Client: The target is an HPr family phosphocarrier protein from Lachnospiraceae, or possibly one domain of it: MYNKKTVIRLNTLDDVQEFVGAASKCDFDIDLKYRQILIDAKSLLGVIGIGTNNDFKVCYMGDDQAFDNVVDKFTVA

The starting binder is an antibody Fv with these heavy and light chains: VH: QVQLVQSGAEVKKPGASVKVSCKAFGYVFTRYRMHWVRQAPGQGLEWVGWILLAGGLTNYAQKFQGRVTMTRDTSISTAYMELSRLRSDDTAVYYCARNTSSSFSLGIWGQGTMVTVSS VL: DIQMTQSPSSVSASVGDRVTIACRASESINIFLNWYQQRPGKAPQLLIYAASILHSGVPSRFSGSGSGTDFTLTINSLQPEDFATYYCQQIFNETFTFGGGTKLEIK

Where do they meet?

Consultant: Residues are numbered sequentially along each chain, with H: and L: marking the antibody and no prefix on the target. The heavy chain faces an acidic patch made of Asp27, Asp29, Asp31 and Asp40. H:Arg31 forms a salt bridge with Asp27, and H:Arg33 with Asp29 and Asp31. H:Phe104 lies against the strand running from Leu38 to Asp40, while CDR-H2 covers Tyr2 and Phe28. The light chain reaches Lys33, Ile37, Leu38 and the helix carrying Gly46 and Ile50.

All the structures and binding effects described here come from a structure prediction model, not from experiments.

Client: What does the first trial, H:W50F/L:E94R, do?

Consultant: Predicted affinity decreases sharply, so the start remains the working design, the one on which replacements are made. L:Glu94 in CDR-L3 pairs with Lys33 and rests against Leu38, while H:Trp50 in CDR-H2 only grazes Tyr2 and Leu38. The variant cannot be placed reliably on the target. Putting arginine opposite a lysine plausibly turns attraction into repulsion, but the smaller ring at H:50 may also contribute.

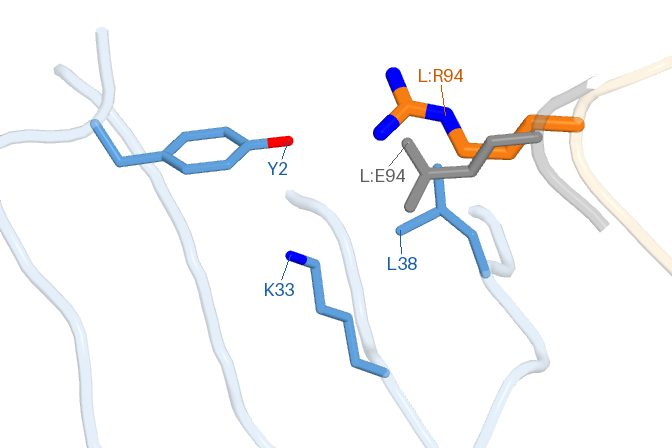
L:E94R with target Tyr2, Lys33 and Leu38, showing the old side chain in gray, the new one in orange and the target residues in blue. Each close-up shows one of several predicted models, with close polar atoms joined by dashes; the text follows the consensus of the predictions, so the two can differ.

Client: How about H:L52I?

Consultant: It is predicted to improve binding and joins the working design. In CDR-H2, leucine touches Tyr2 and Asp29, whereas isoleucine keeps only Tyr2. Branching closer to the backbone may fit better, or keep a nonpolar group away from the acid, though the contacts alone do not explain the gain.

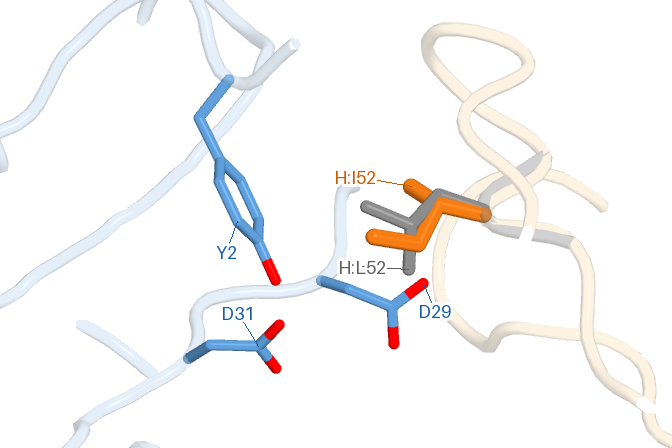
H:L52I beside target Tyr2, Asp29 and Asp31.

Client: And H:T30D/L:N30L?

Consultant: The calculation strongly disfavors that pair. H:Thr30 in CDR-H1 hydrogen-bonds to the backbone of Asp27, and L:Asn30 in CDR-L1 is at this point only just in reach of Gly49. The variant has no dependable bound structure. Aspartate cannot donate threonine's hydrogen bond and brings negative charge to an acidic patch, which makes it a suspect, although the effects are not separated.

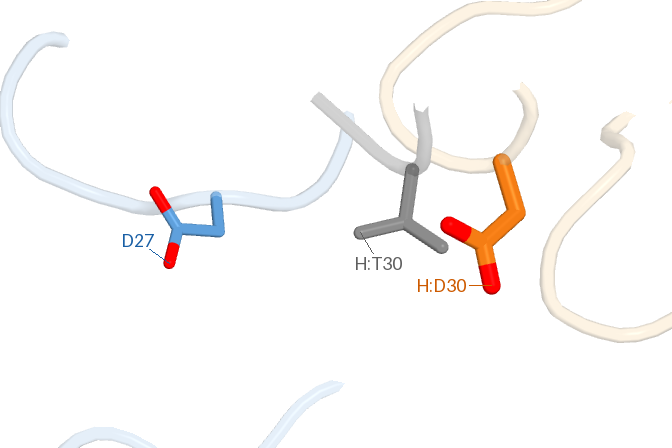
H:T30D next to target Asp27.

Client: What happens with H:T30Y alone?

Consultant: Computed binding goes down steeply, and threonine stays. No trustworthy arrangement of the complex emerges. Tyrosine also has a hydroxyl, but at the end of a long ring, probably too far out to reproduce the short hydrogen bond to the Asp27 backbone.

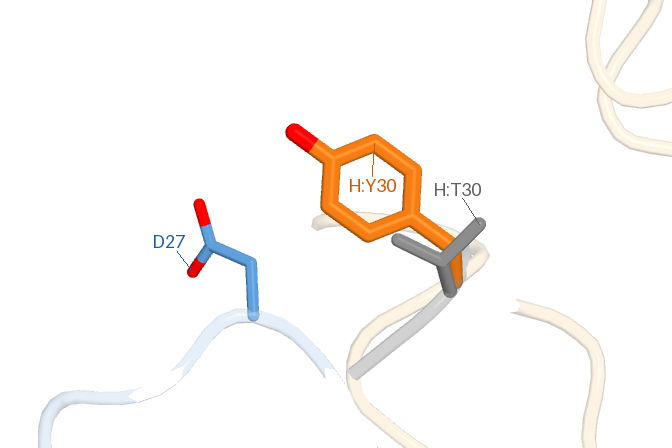
H:T30Y laid onto the earlier design's pose, with target Asp27.

Client: How does H:Y32R/H:F104Y fare?

Consultant: Predicted affinity increases greatly, and both replacements are carried forward. In CDR-H1, H:Tyr32 scarcely reaches Asp29, while H:Arg32 forms salt bridges with Asp29 and Asp40, despite coming near the positive Lys42. In CDR-H3, H:Tyr104 keeps the ring's contacts with Leu38, Ile39 and Asp40 and adds hydrogen bonds to Asp31 and the Ile39 backbone. Both make chemical sense, since one supplies a countercharge and the other gives polar groups a partner without sacrificing packing. This trial cannot divide the credit.

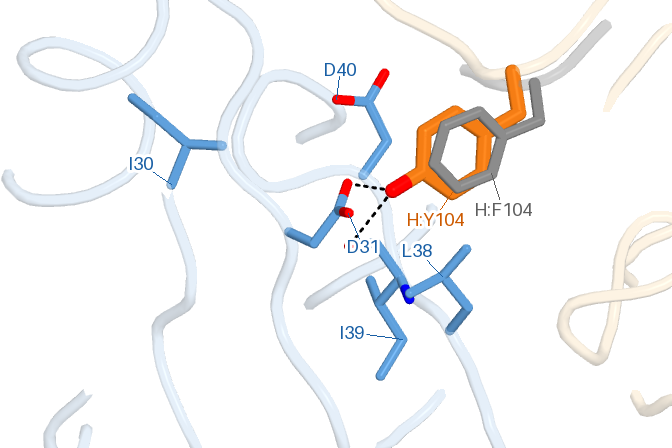
H:F104Y among target Ile30, Asp31, Leu38, Ile39 and Asp40.

Client: What about H:I52Y?

Consultant: It is predicted to impair binding severely, so isoleucine remains. Where isoleucine touches Tyr2, tyrosine also lies against Asp29 and Met61 and hydrogen-bonds to their backbones. However, H:Tyr104 loses its bond to the Ile39 backbone. The bulky ring may gain its local contacts by disturbing the fit elsewhere.

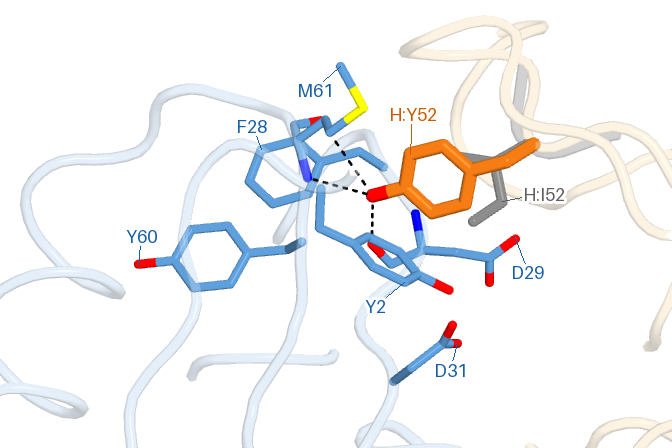
H:I52Y with nearby target residues, including Tyr2, Asp29 and Met61.

Client: What comes of L:E27R?

Consultant: Computed binding is essentially unchanged, and the working design keeps glutamate. This CDR-L1 residue hydrogen-bonds to Gln36, which arginine merely brushes. Since the bond can go and the charge can flip with so little effect, the position seems to contribute little.

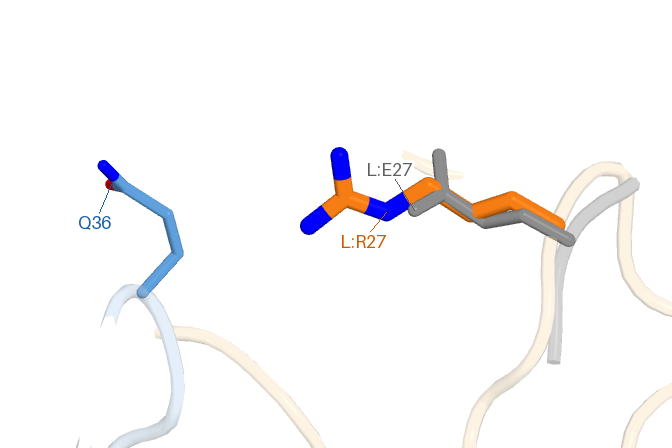
L:E27R near target Gln36.

Client: And L:I91H?

Consultant: This replacement is favored by the calculation and is kept. Isoleucine and histidine alike make only glancing contact with Leu38 from CDR-L3. Nearby, L:Phe32 gains contact with Ile37, while L:Asn30 loses a hydrogen bond to the Gly49 backbone that comes and goes between designs. An indirect adjustment of the light-chain loops is possible, but no direct contact accounts for the result.

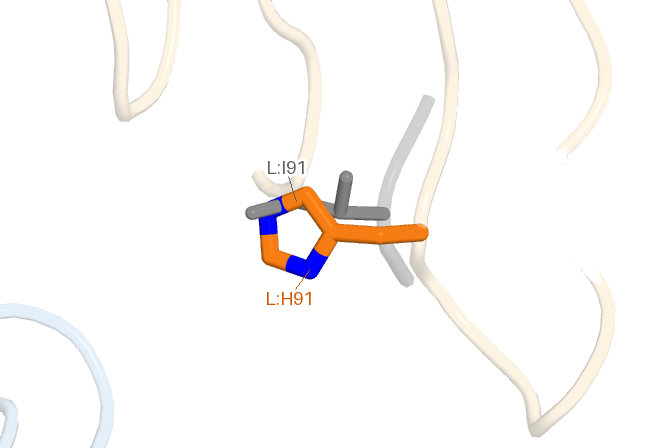
L:I91H, with no target residue close enough to be drawn.

Client: What is the effect of H:V28T?

Consultant: Predicted affinity holds about level, so valine stays. Either side chain sits against Asp27 from CDR-H1. They have similar shapes, and the threonine hydroxyl finds no new bond to the target.

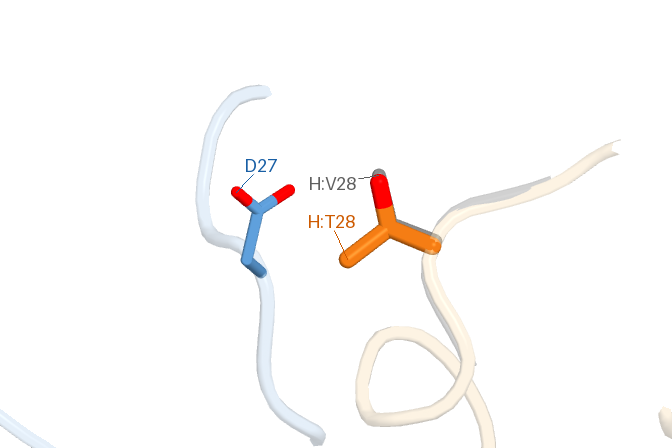
H:V28T alongside target Asp27.

Client: How does the trial with H:R31L/L:Y49V turn out?

Consultant: It is heavily disfavored by the calculation and is dropped. H:Arg31 in CDR-H1 forms a salt bridge with Asp27, hydrogen-bonds to the Ser24 backbone and uses its own backbone to bond with Lys42. The framework residue L:Tyr49 only skims Leu45. The variant's placement is too uncertain to read contacts from. Leucine has neither arginine's charge nor its side-chain donors, a likely cost, but the framework change could matter too.

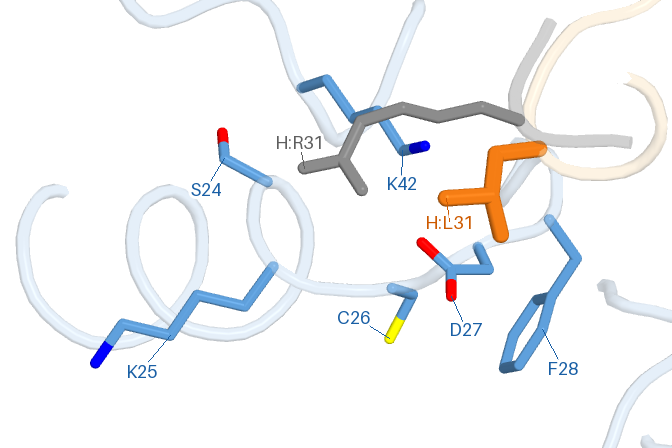
H:R31L laid onto the earlier design's pose, with target residues including Ser24, Asp27 and Lys42.

Client: What about H:W50R/H:Y104F?

Consultant: Computed binding goes far down, and neither is adopted. The model settles on no reliable complex. Phenylalanine lacks the hydroxyl that lets H:Tyr104 bond with Asp31 and the Ile39 backbone. H:Trp50 hardly meets Tyr2, but its ring might support the neighboring loops in a way arginine cannot. Either replacement, or both, could be responsible.

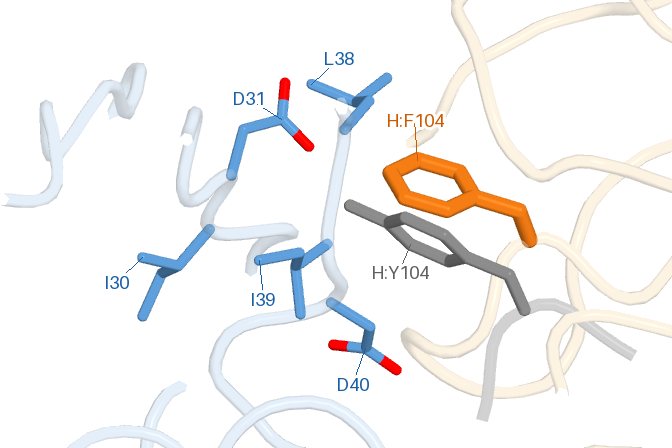
H:Y104F facing target Ile30, Asp31 and Leu38 through Asp40.

Client: And H:Y104T by itself?

Consultant: Predicted affinity decreases markedly, so tyrosine is retained. There is no credible bound structure to inspect. Threonine offers a hydroxyl, but it is presumably too short to cover Leu38 through Asp40 and reach Asp31 as tyrosine does.

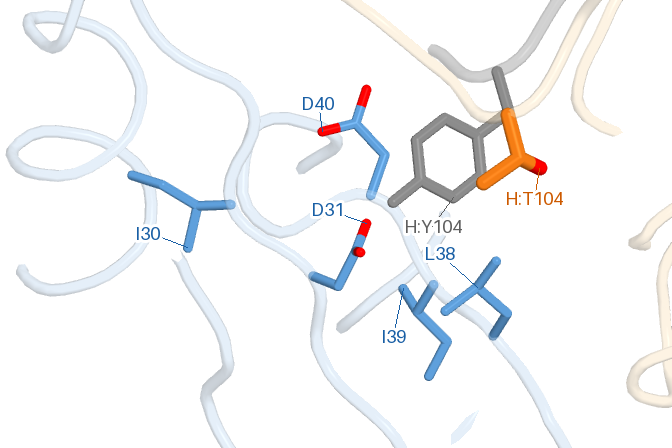
H:Y104T with target Ile30, Asp31, Leu38, Ile39 and Asp40.

Client: What does H:V28T/H:L57D give?

Consultant: The pair is predicted to impair binding greatly and is set aside. In the working design, H:Val28 touches Asp27, and H:Leu57 in CDR-H2 nestles against Tyr2 and Met61. How the variant would sit is unresolved. Because H:V28T alone makes little difference, the loss points to H:L57D, which offers a short, charged side chain to largely nonpolar partners.

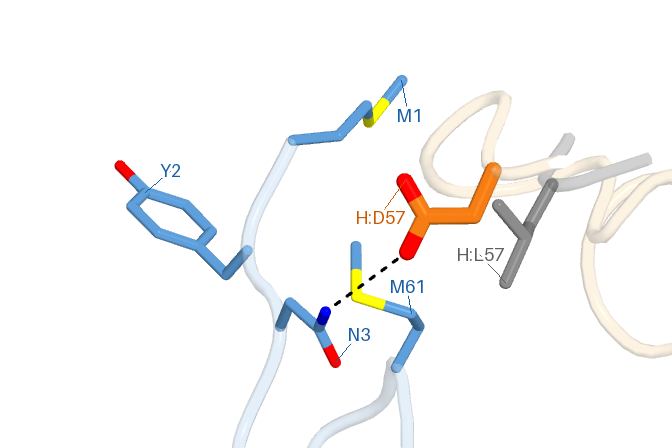
H:L57D near target Met1, Tyr2, Asn3 and Met61.

Client: How does H:L57E do?

Consultant: The calculation strongly disfavors it as well, and leucine stays. Again no reliable complex is found. Glutamate's extra length does not help, which suggests that Tyr2 and Met61 suit a hydrophobic neighbor better than an acid.

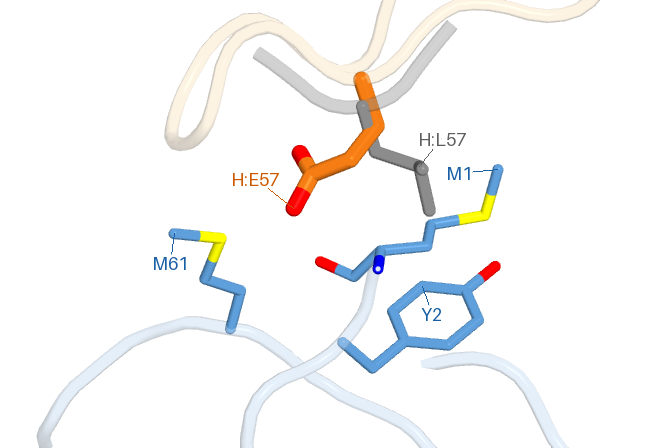
H:L57E beside target Met1, Tyr2 and Met61.

Client: What happens with L:F32R?

Consultant: Computed binding goes down a long way, so the ring is kept. L:Phe32 in CDR-L1 lies against Ile37 and Ile50. Arginine still touches Ile37 and adds a hydrogen bond to the Gly46 backbone, but it gives up Ile50, and the backbone of H:Ser103 loses its bond to Asp40. The new polar contact apparently cannot make up for a hydrophobic ring spanning strand and helix.

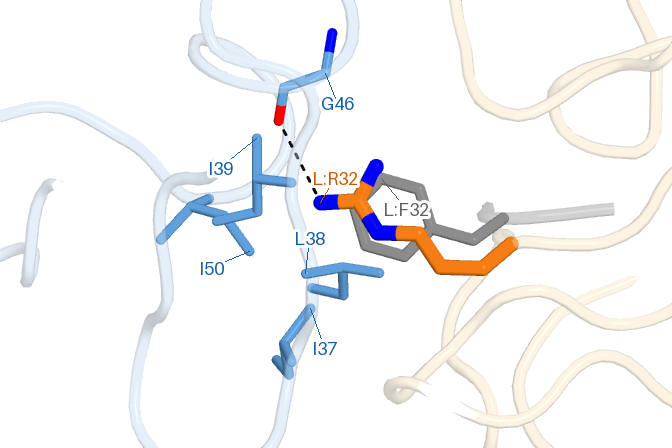
L:F32R with target residues including Ile37, Gly46 and Ile50.

Client: And H:R33N/L:F92Y?

Consultant: Predicted affinity decreases drastically, leaving the working design as it is. H:Arg33 in CDR-H1 forms salt bridges with Asp29 and Asp31. L:Phe92 in CDR-L3 rests on Gln36 and Ile37 and shares a backbone hydrogen bond with Leu38. The variant's contacts cannot be assigned with confidence. Short, neutral asparagine cannot make those salt bridges, though a cost from the added hydroxyl at L:92 is not excluded.

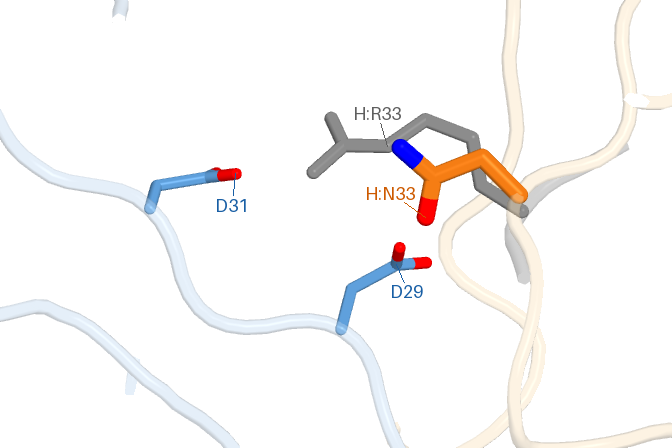
H:R33N laid onto the earlier design's pose, with target Asp29 and Asp31.

Client: How about H:R31G?

Consultant: It is predicted to impair binding substantially, and arginine remains. Glycine only grazes Asp27, Phe28 and Asp29, so the Asp27 salt bridge and the bonds to Ser24 and Lys42 disappear. H:Thr30 also loses its bond to the Asp27 backbone, and H:Arg32 its bridge to Asp40. H:Arg31 may help hold the whole loop in place, and glycine's flexibility could add to the disruption.

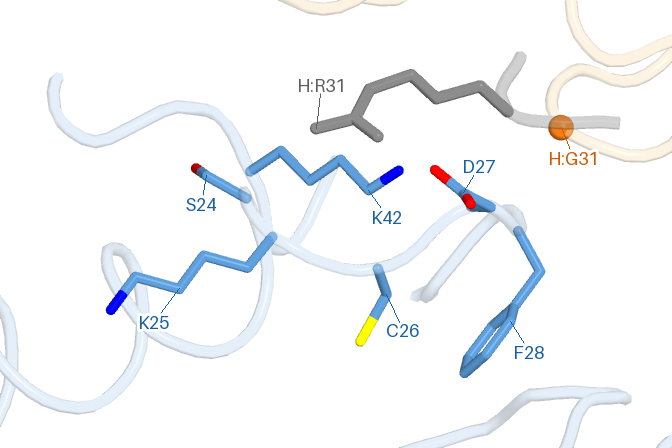
H:R31G beside target Ser24 through Phe28 and Lys42.

Client: What does H:Y104M do?

Consultant: Methionine is strongly disfavored by the calculation and is not taken up. It touches Leu38 and Asp40, but loses the contacts with Ile39 and the hydrogen bond to Asp31. Elsewhere, the links from H:Arg32 to Asp29, H:Ser103 to Asp40 and L:Phe32 to Ile37 are lost. Hydrophobic bulk alone seems insufficient here, and a rigid ring with a polar tip may help seat both chains.

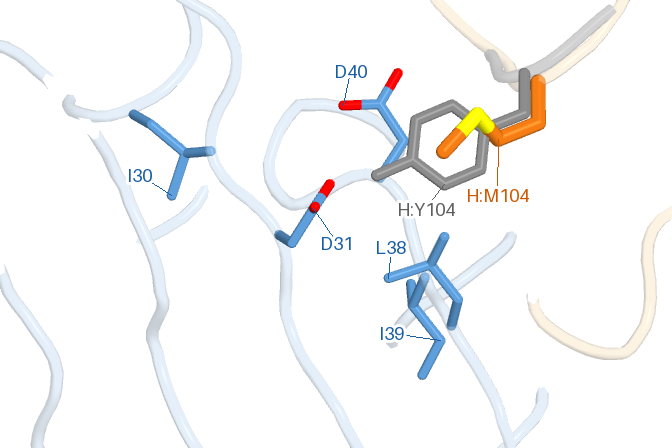
H:Y104M among target Ile30, Asp31 and Leu38 through Asp40.

Client: Which design ranks highest overall?

Consultant: The one carrying H:Y32R/H:L52I/H:F104Y/L:I91H. Its predicted affinity is far above that of the start, and its interface is modelled with confidence. Its sequence is: VH: QVQLVQSGAEVKKPGASVKVSCKAFGYVFTRRRMHWVRQAPGQGLEWVGWIILAGGLTNYAQKFQGRVTMTRDTSISTAYMELSRLRSDDTAVYYCARNTSSSYSLGIWGQGTMVTVSS VL: DIQMTQSPSSVSASVGDRVTIACRASESINIFLNWYQQRPGKAPQLLIYAASILHSGVPSRFSGSGSGTDFTLTINSLQPEDFATYYCQQHFNETFTFGGGTKLEIK

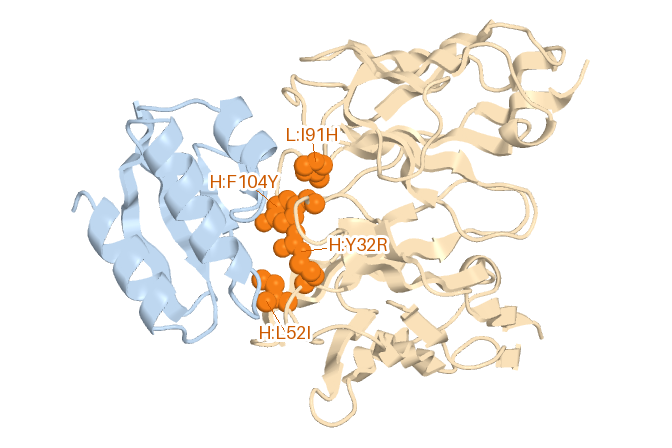
The whole final complex, with the target in pale blue, the binder in pale orange and the side chains that differ from the start as orange spheres.

Client: So what does this target want from a binder?

Consultant: The predictions favor arginines at H:31, H:32 and H:33 facing the acidic patch, with the clearest individual evidence for H:Arg31, and a small hydrogen-bonding threonine at H:30. They favor tyrosine at H:104, which covers the Leu38 to Asp40 strand while bonding to Asp31 and Ile39. Around that polar center they prefer hydrophobic side chains: isoleucine at H:52 against Tyr2, leucine at H:57 against Tyr2 and Met61, and phenylalanine at L:32 across Ile37 and Ile50. Histidine is preferred at L:91 for unclear reasons, while H:28 and L:27 tolerate the replacements tried.

The predictions argue against acids at H:57, tyrosine at H:30 or H:52, arginine at L:32, and giving up the side chain of H:Arg31 or the ring of H:Tyr104. On the weaker evidence of paired replacements, they also favor avoiding an acid at H:30 and keeping H:Trp50, L:Phe92 and the negative charge of L:Glu94 opposite Lys33.